# Minibinder design review: dTDP-4-dehydrorhamnose 3,5-epimerase

The target is dTDP-4-dehydrorhamnose 3,5-epimerase.

Target sequence: MMIVIKTAIPDVLILEPKVFGDERGFFFESYNQQTFEELIGRKVTFVQDNHSKSKKNVLRGLHFQRGENAQGKLVRCAVGEVFDVAVDIRKESPTFGQWVGVNLSAENKRQLWIPEGFAHGFVTLSEYAEFLYKATNYYSPSSEGSILWNDEAIGIEWPFSQLPELSAKDAAAPLLDQALLTE

Starting binder: MLTKKQKKIIKEFFEAFHKEYKKLYAAKQERIEELGEDADEDEELEEFEEAAEEAFEELSKKAREKLKQ

Predicted starting complex, target first:
Amino acid sequence: MMIVIKTAIPDVLILEPKVFGDERGFFFESYNQQTFEELIGRKVTFVQDNHSKSKKNVLRGLHFQRGENAQGKLVRCAVGEVFDVAVDIRKESPTFGQWVGVNLSAENKRQLWIPEGFAHGFVTLSEYAEFLYKATNYYSPSSEGSILWNDEAIGIEWPFSQLPELSAKDAAAPLLDQALLTE
Amino acid sequence: MLTKKQKKIIKEFFEAFHKEYKKLYAAKQERIEELGEDADEDEELEEFEEAAEEAFEELSKKAREKLKQ
């Protein structure tokens, strides 16, 4: 049914749904709580769904929320294609500072599970992309933090084809070793 | 695919912006310190953010021109 693909960071999982279809179109369960919890091995409650649209070469991230407001995210690309990135920022993790990058697209229908304790970002590869995700916690401005998208210590290999377009705030985020990761 | 030269141009752009951002941030902090109790930190933050956005837009315009050459 749904396929789980392990990544180099064990807690970060790629999910490929079972797609049913013919020449008229397709159907798949973009989210099924029972299936998801069985795959993840724990209860997960999503409390907020988010939807964004970004044009080609727009880069957003790397974002997280601290402490009890930390967000797990189940992300997917409904229109177009993005390169999606998760960075392990759990200080005691054996994979701290490591990253996973995955192409998510309308065509491949892949989803990425990014647990609490990770920073998240993406770059739009298609002319534009509509990016959707379910979050395990509400937006909390007082808890939000960021890490520089091109921090050399993390070493993300972004596949952009021209100058990436970011907000000034994202472009000026602290390095991982300078970021306030807790509390 | 970006060439080695294009990647260098992009890297230099972000380094230049980072340097400018730090300078703008330091100037904001110095002004808040100079004003003391009279400082309007929300106003100083807003002015800083606007200056940072303007610097980013100007530097990215220059980088885009270099990338077209």
């Amino acid at each position: 049914m749904m396929i789980v693909i392990k990544t180099a960071i064990p807690d970060v999982l790629i999910l490929e749904p079972k797609v049913f279809g013919d020449e008229r179109g397709f159907f798949f369960e973009s989210y099924n709580q029972q299936t998801f919890e069985e795959l993840i091995g724990r209860k997960v409650t999503f409390v907020q769904d988010n939807h964004s649209k970004s044009k080609k070469n727009v880069l957003r991230g790397l974002h997280f929320q601290r402490g009890e407001n930390a967000q797990g995210k189940l992300v997917r690309c409904a229109v177009g294609e993005v390169f999606d990135v998760a960075v392990d920022i759990r200080k005691e993790s054996p994979t701290f500072g490591q990253w996973v990058g995955v192409n998510l697209s309308a065509e491949n229908k892949r989803q990425l599970w990014i647990p609490e304790g990770f920073a998240h970002g993406f770059v739009t590869l298609s002319e534009y992309a509509e990016f959707l995700y379910k979050a395990t916690n509400y937006y909390s401005p007082s808890s939000e933090g960021s890490i520089l998208w091109n921090d050399e210590a993390i070493g993300i290999e972004w596949p952009f084809s021209q100058l990436p377009e970011l907000s000034a705030k994202d472009a000026a985020a602290p390095l991982l070793d300078q970021a306030l990761l807790t509390e | 695919m970006l060439t080695k030269k294009q990647k260098k141009i992009i890297k230099e752009f972000f380094e230049a912006f980072h340097k400018e951002y730090k300078k703008l941030y330091a100037a904001k902090q110095e002004r808040i310190e100079e004003l003391g109790e009279d400082a309007d930190e929300d106003e100083e933050l807003e002015e800083f953010e606007e200056a940072a956005e303007e610097a980013f837009e100007e530097l990215s315009k220059k980088a885009r021109e270099k990338l077209k050459q």

Every structure and outcome here comes from comparing computed models, and none is measured.

## 1. F56Y

For binding to the target, F56Y is predicted to be beneficial. Phe56, on the binder's second helix, rests against target Leu166, Ala168 and Ala171. Tyrosine keeps all three and adds a hydrogen bond to the Leu166 backbone, which probably explains the gain. The replacement is carried forward.

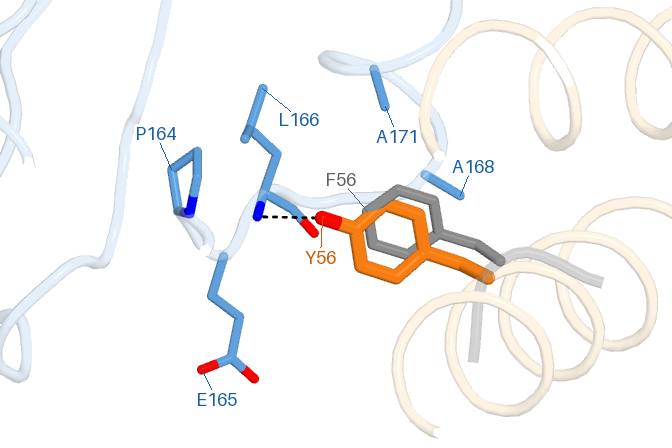
F56Y beside target Leu166, Ala168 and Ala171, with the old side chain gray, the new one orange and target residues blue. The close-ups each come from a single predicted structure, whose polar contacts are dashed; the text counts only contacts that most of the models share.

## 2. L2F and E53T

L2F with E53T moves predicted binding upward. In the binder's N-terminal loop, Phe2 keeps leucine's contacts with target Phe160 and Ser161 and also reaches Gln162. On the second helix, Thr53 only grazes target Ala168, giving up glutamate's packing and hydrogen bond there.

Binder Met1 and His18 gain hydrogen bonds to the backbones of target Phe160 and Ala171, while binder Phe14 shifts from target Pro164 and Leu166 to Leu148. Both replacements are kept, though neither can be credited alone.

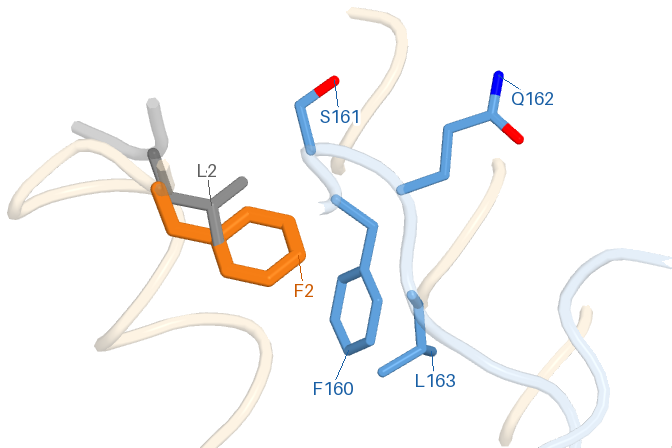
L2F near target Phe160, Ser161 and Gln162, with the old binder laid onto the new pose.

## 3. T53V

T53V is modelled as much weaker than the best design so far. Valine, like threonine, hardly meets target Ala168, so local contacts do not explain the drop. The new hydrogen bonds from binder Met1 and His18 disappear, as does Tyr56's packing against Ala168. This peripheral position may prefer a polar side chain, and Thr53 stays.

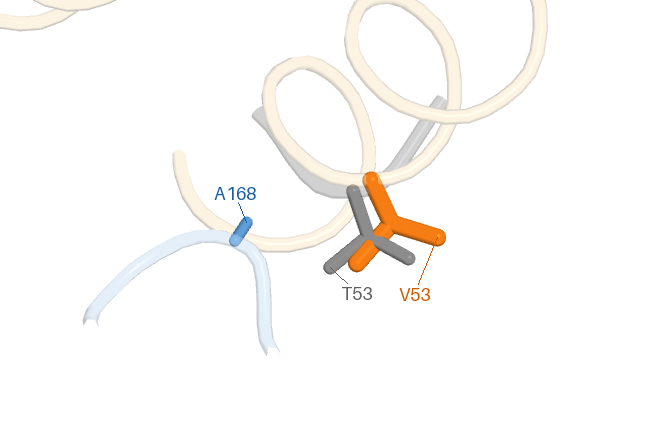
T53V beside target Ala168.

## 4. F2M

F2M is expected to be very harmful to binding. Methionine still touches target Phe160, Ser161 and Gln162, but binder Met1 and His18 lose their hydrogen bonds. Binder Phe14 trades target Leu148 for Leu166, and a salt bridge from binder Lys11 to target Glu152 returns without rescuing the mutant. A rigid ring may steady this end better than a flexible chain.

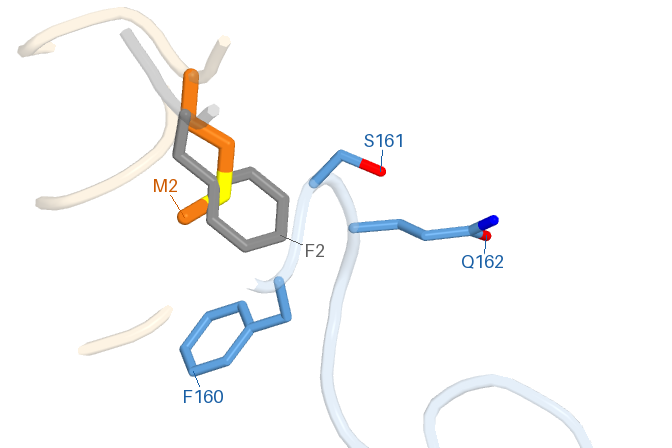
F2M against target Phe160, Ser161 and Gln162, with the old binder laid onto the new pose.

## 5. L67F

With L67F, computed binding goes down. Leu67, near the end of the binder's second helix, lies against target Leu163. Phenylalanine keeps that contact and adds Gln162, so the contacts offer no clear reason for the decline. Leucine is retained.

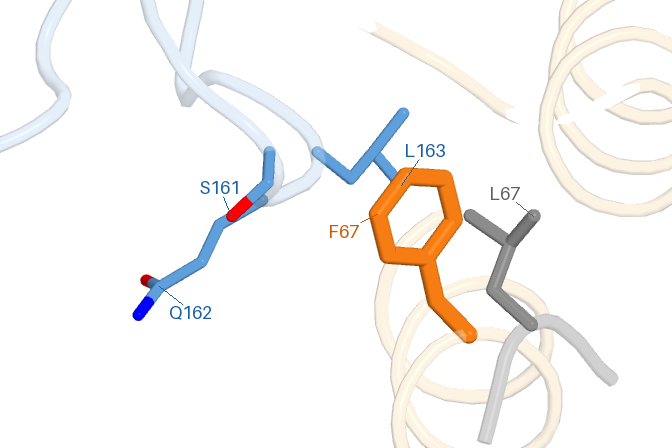
L67F beside target Gln162 and Leu163.

## 6. Y56E

The prediction for Y56E is a sharp weakening relative to the best design so far. Glutamate touches only target Ala168, losing tyrosine's packing on Leu166 and Ala171 and its backbone hydrogen bond. Binder Phe14 also takes over from Leu67 against target Leu163. A charged side chain seems a poor substitute for a ring on this nonpolar patch.

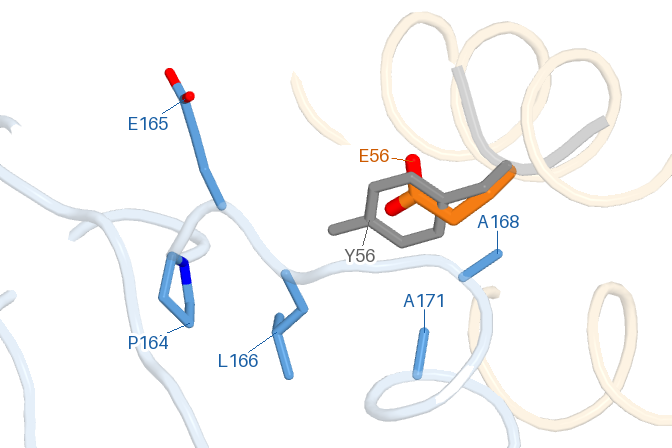
Y56E near target Leu166, Ala168 and Ala171.

## 7. F2Y and L67G

For predicted binding, F2Y with L67G is severely harmful. The model cannot place this mutant reliably, so its contacts are unknown. Tyrosine adds a hydroxyl to the ring that meets target Phe160 through Gln162, while glycine removes the side chain touching target Leu163 and tends to loosen a helix. Either could be responsible, and neither is kept.

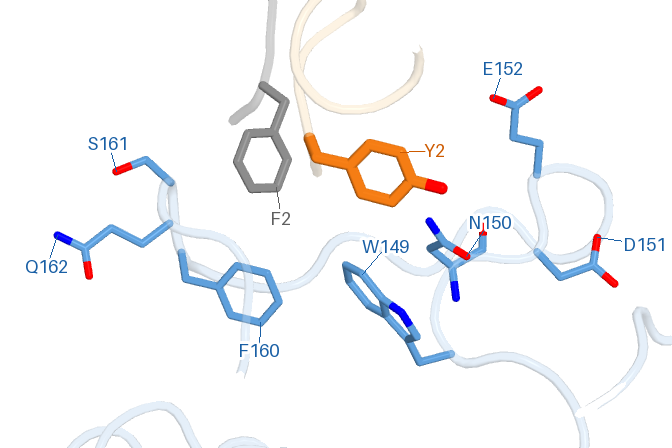
F2Y near target Phe160, Ser161 and Gln162, with the mutant laid onto the earlier design's pose.

## 8. F17L and R64K

F17L with R64K sends predicted binding steeply downward, and no trustworthy pose emerges. In the best design so far, Phe17 on the first helix covers target Ala168, Ala171 and Ala172. Arg64 on the second lies along target Leu163 and hydrogen-bonds to the backbones of Leu163 and Pro164. Leucine offers less surface and lysine a smaller hydrogen-bonding group, but their effects cannot be separated.

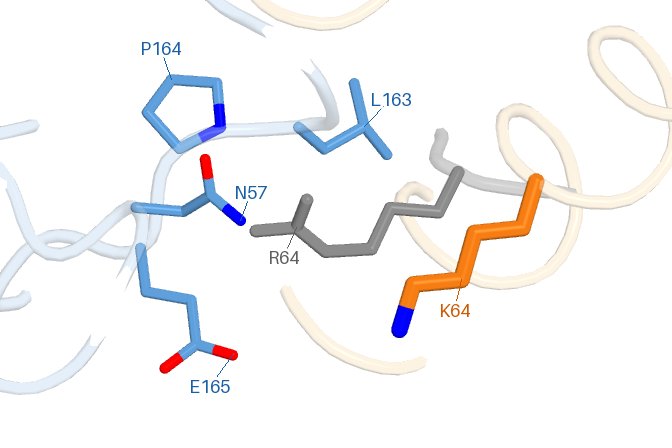
R64K near target Leu163, Pro164 and Glu165.

## 9. F17T

F17T is computed to bind far more weakly than the best design so far. Threonine makes no stable target contact where the ring covered three alanines. The hydrogen bonds from binder Met1 and His18 also go, along with Phe14's contact with target Leu148. Alanines project very little, so the binder probably needs a large side chain to reach them. Phe17 remains.

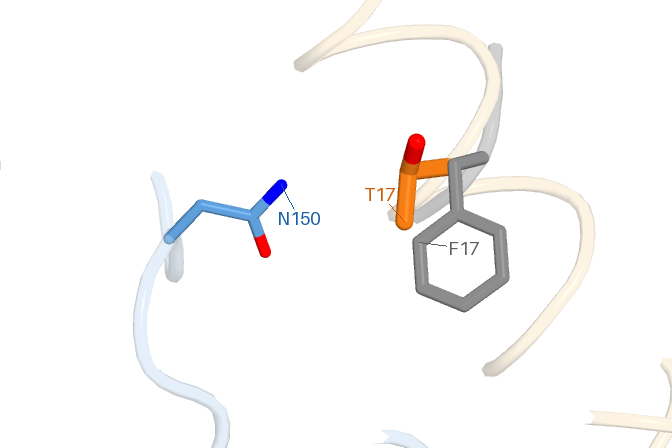
F17T with target Asn150, the old binder laid onto the new pose.

## 10. F14H

F14H is predicted to benefit binding. Phe14, on the binder's first helix, sits against target Leu148, Trp149 and Ala171. Histidine still packs against Leu148 and Ala171, and hydrogen-bonds to Trp149 and the Ala171 backbone. A ring with polar atoms appears to suit this partly polar site.

Binder His18 moves its hydrogen bond to the backbone of target Ala172 but stops packing there. Binder Tyr21 gains target Ala168 and Lys169, and Leu67 leaves target Leu163. This mutant becomes the best design so far.

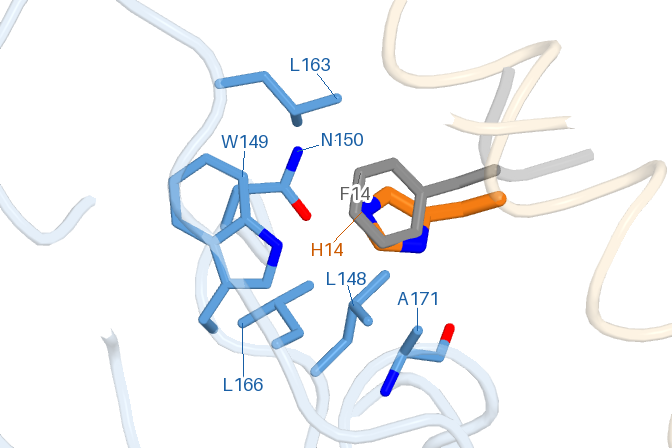
F14H among target Leu148, Trp149 and Ala171.

## 11. H14F and H18R

Together, H14F and H18R lower modelled binding. Phe14 packs broadly, against target Leu148, Trp149, Leu163, Leu166 and Ala171, but cannot form histidine's hydrogen bonds. A turn along the helix, Arg18 keeps the bond to the target Ala172 backbone, adds one to that of Ala173 and touches Pro174. Binder Leu67 regains target Leu163.

Given mutant 10, losing His14 is a plausible cause, though arginine's own effect is unknown. Both histidines stay.

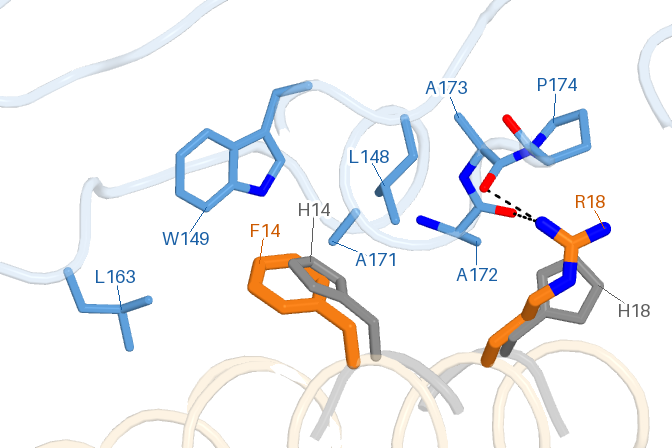
H14F and H18R near target Trp149, Ala171, Ala172, Ala173 and Pro174.

## 12. M1G

M1G leaves predicted binding about level with the best design so far. The binder's first residue hydrogen-bonds to target Phe160 backbone to backbone, which glycine can do as well. The side chain appears dispensable, but with no gain Met1 is kept.

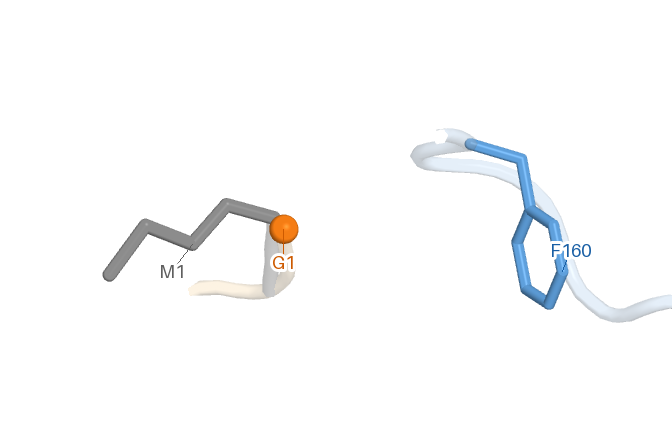
M1G beside target Phe160.

## 13. F2T and F13L

For binding, F2T with F13L is expected to be highly detrimental. Thr2 has no lasting contact with the target loop that phenylalanine covered, while Leu13, on the first helix, still meets target Leu163. Binder His14 loses both hydrogen bonds and its packing on target Ala171, and Ile10 picks up target Trp149. Position 2 is the likelier cause, given mutant 4, but F13L is not tested alone.

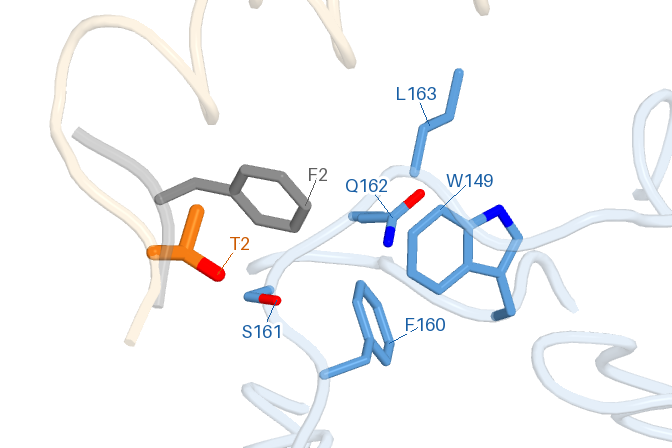
F2T near target Phe160, Ser161 and Gln162.

## 14. I10Y

I10Y drives computed binding sharply down. Ile10, on the first helix, touches target Leu163, and tyrosine extends to Trp149 as well. Binder Phe2 leaves target Ser161 and Gln162 for Trp149 and Trp158, and binder Gln6 bonds to the Ser161 backbone. Binder His14 loses its hydrogen bond to Trp149. The larger residue may crowd its neighbors out of better positions, so Ile10 stays.

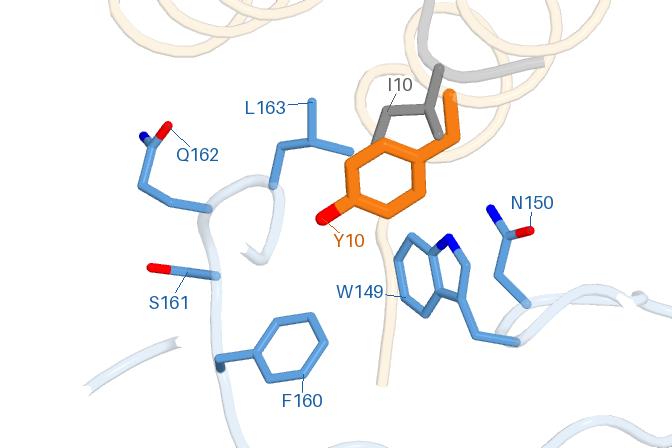
I10Y beside target Trp149 and Leu163.

## 15. S60A

The call for S60A is essentially no change in predicted binding. Serine and alanine, on the binder's second helix, both only brush target Leu163, so the hydroxyl seems to contribute little. The replacement is not carried forward.

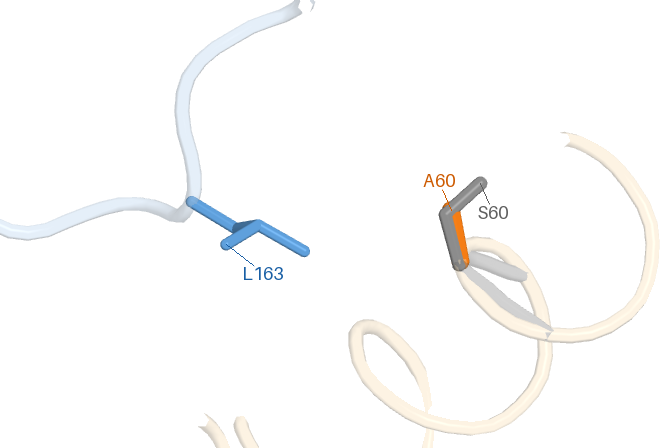
S60A near target Leu163.

## 16. Y56F

Y56F is predicted to harm binding. Phenylalanine keeps the packing on target Leu166, Ala168 and Ala171 and adds Ser167, but loses the hydrogen bond to the Leu166 backbone. Binder Phe2 gains target Trp149, and Tyr21 loses target Ala168. This reversal agrees with mutant 1 in suggesting that the hydroxyl matters.

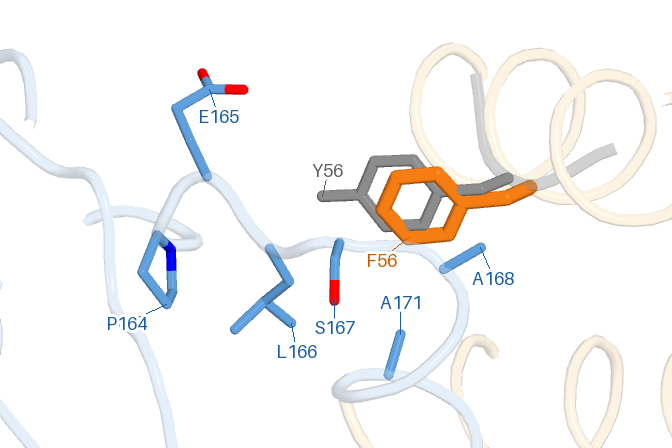
Y56F beside target Leu166, Ser167, Ala168 and Ala171.

## The final design and what the target wants

The best design overall is mutant 10, carrying L2F, F14H, E53T and F56Y. It has a confidently modelled interface and is predicted to bind far better than the start.

Final binder: MFTKKQKKIIKEFHEAFHKEYKKLYAAKQERIEELGEDADEDEELEEFEEAATEAYEELSKKAREKLKQ

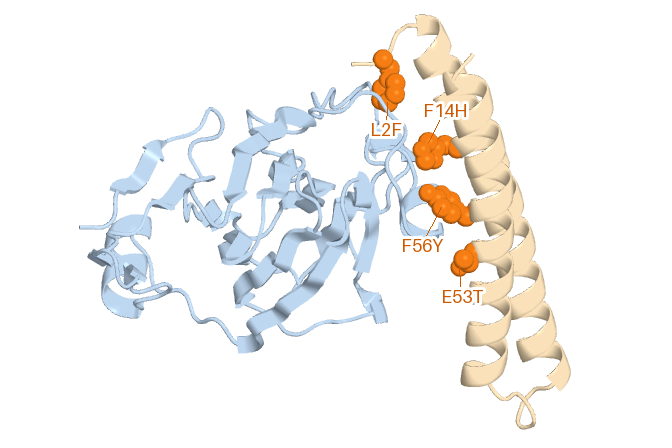
The final complex, with the target pale blue, the binder pale orange and side chains that differ from the start as orange spheres.

The predictions favor rings at four binder positions. Phe2 covers the target loop from Phe160 to Gln162, and Phe17 covers the target's helical alanines. His14 and Tyr56 combine packing with hydrogen bonds, His14 to target Trp149 and the Ala171 backbone, Tyr56 to the Leu166 backbone. Each outperforms phenylalanine in the models.

Binder Ile10, Phe13 and Arg64 surround target Leu163, with Arg64 also bonding to the target backbone and forming a salt bridge to Glu165. Binder His18 and Tyr21 meet the target around Ala172. These positions are less well tested, while positions 1 and 60 tolerate a smaller residue.

The models disfavor methionine at binder position 2, threonine at 17, valine at 53, glutamate at 56, and the bulkier rings tried at 10 and 67. Extra contacts alone do not reliably help. The clearest predicted gains come from keeping a ring against the target while giving it a polar group that reaches the target's backbone.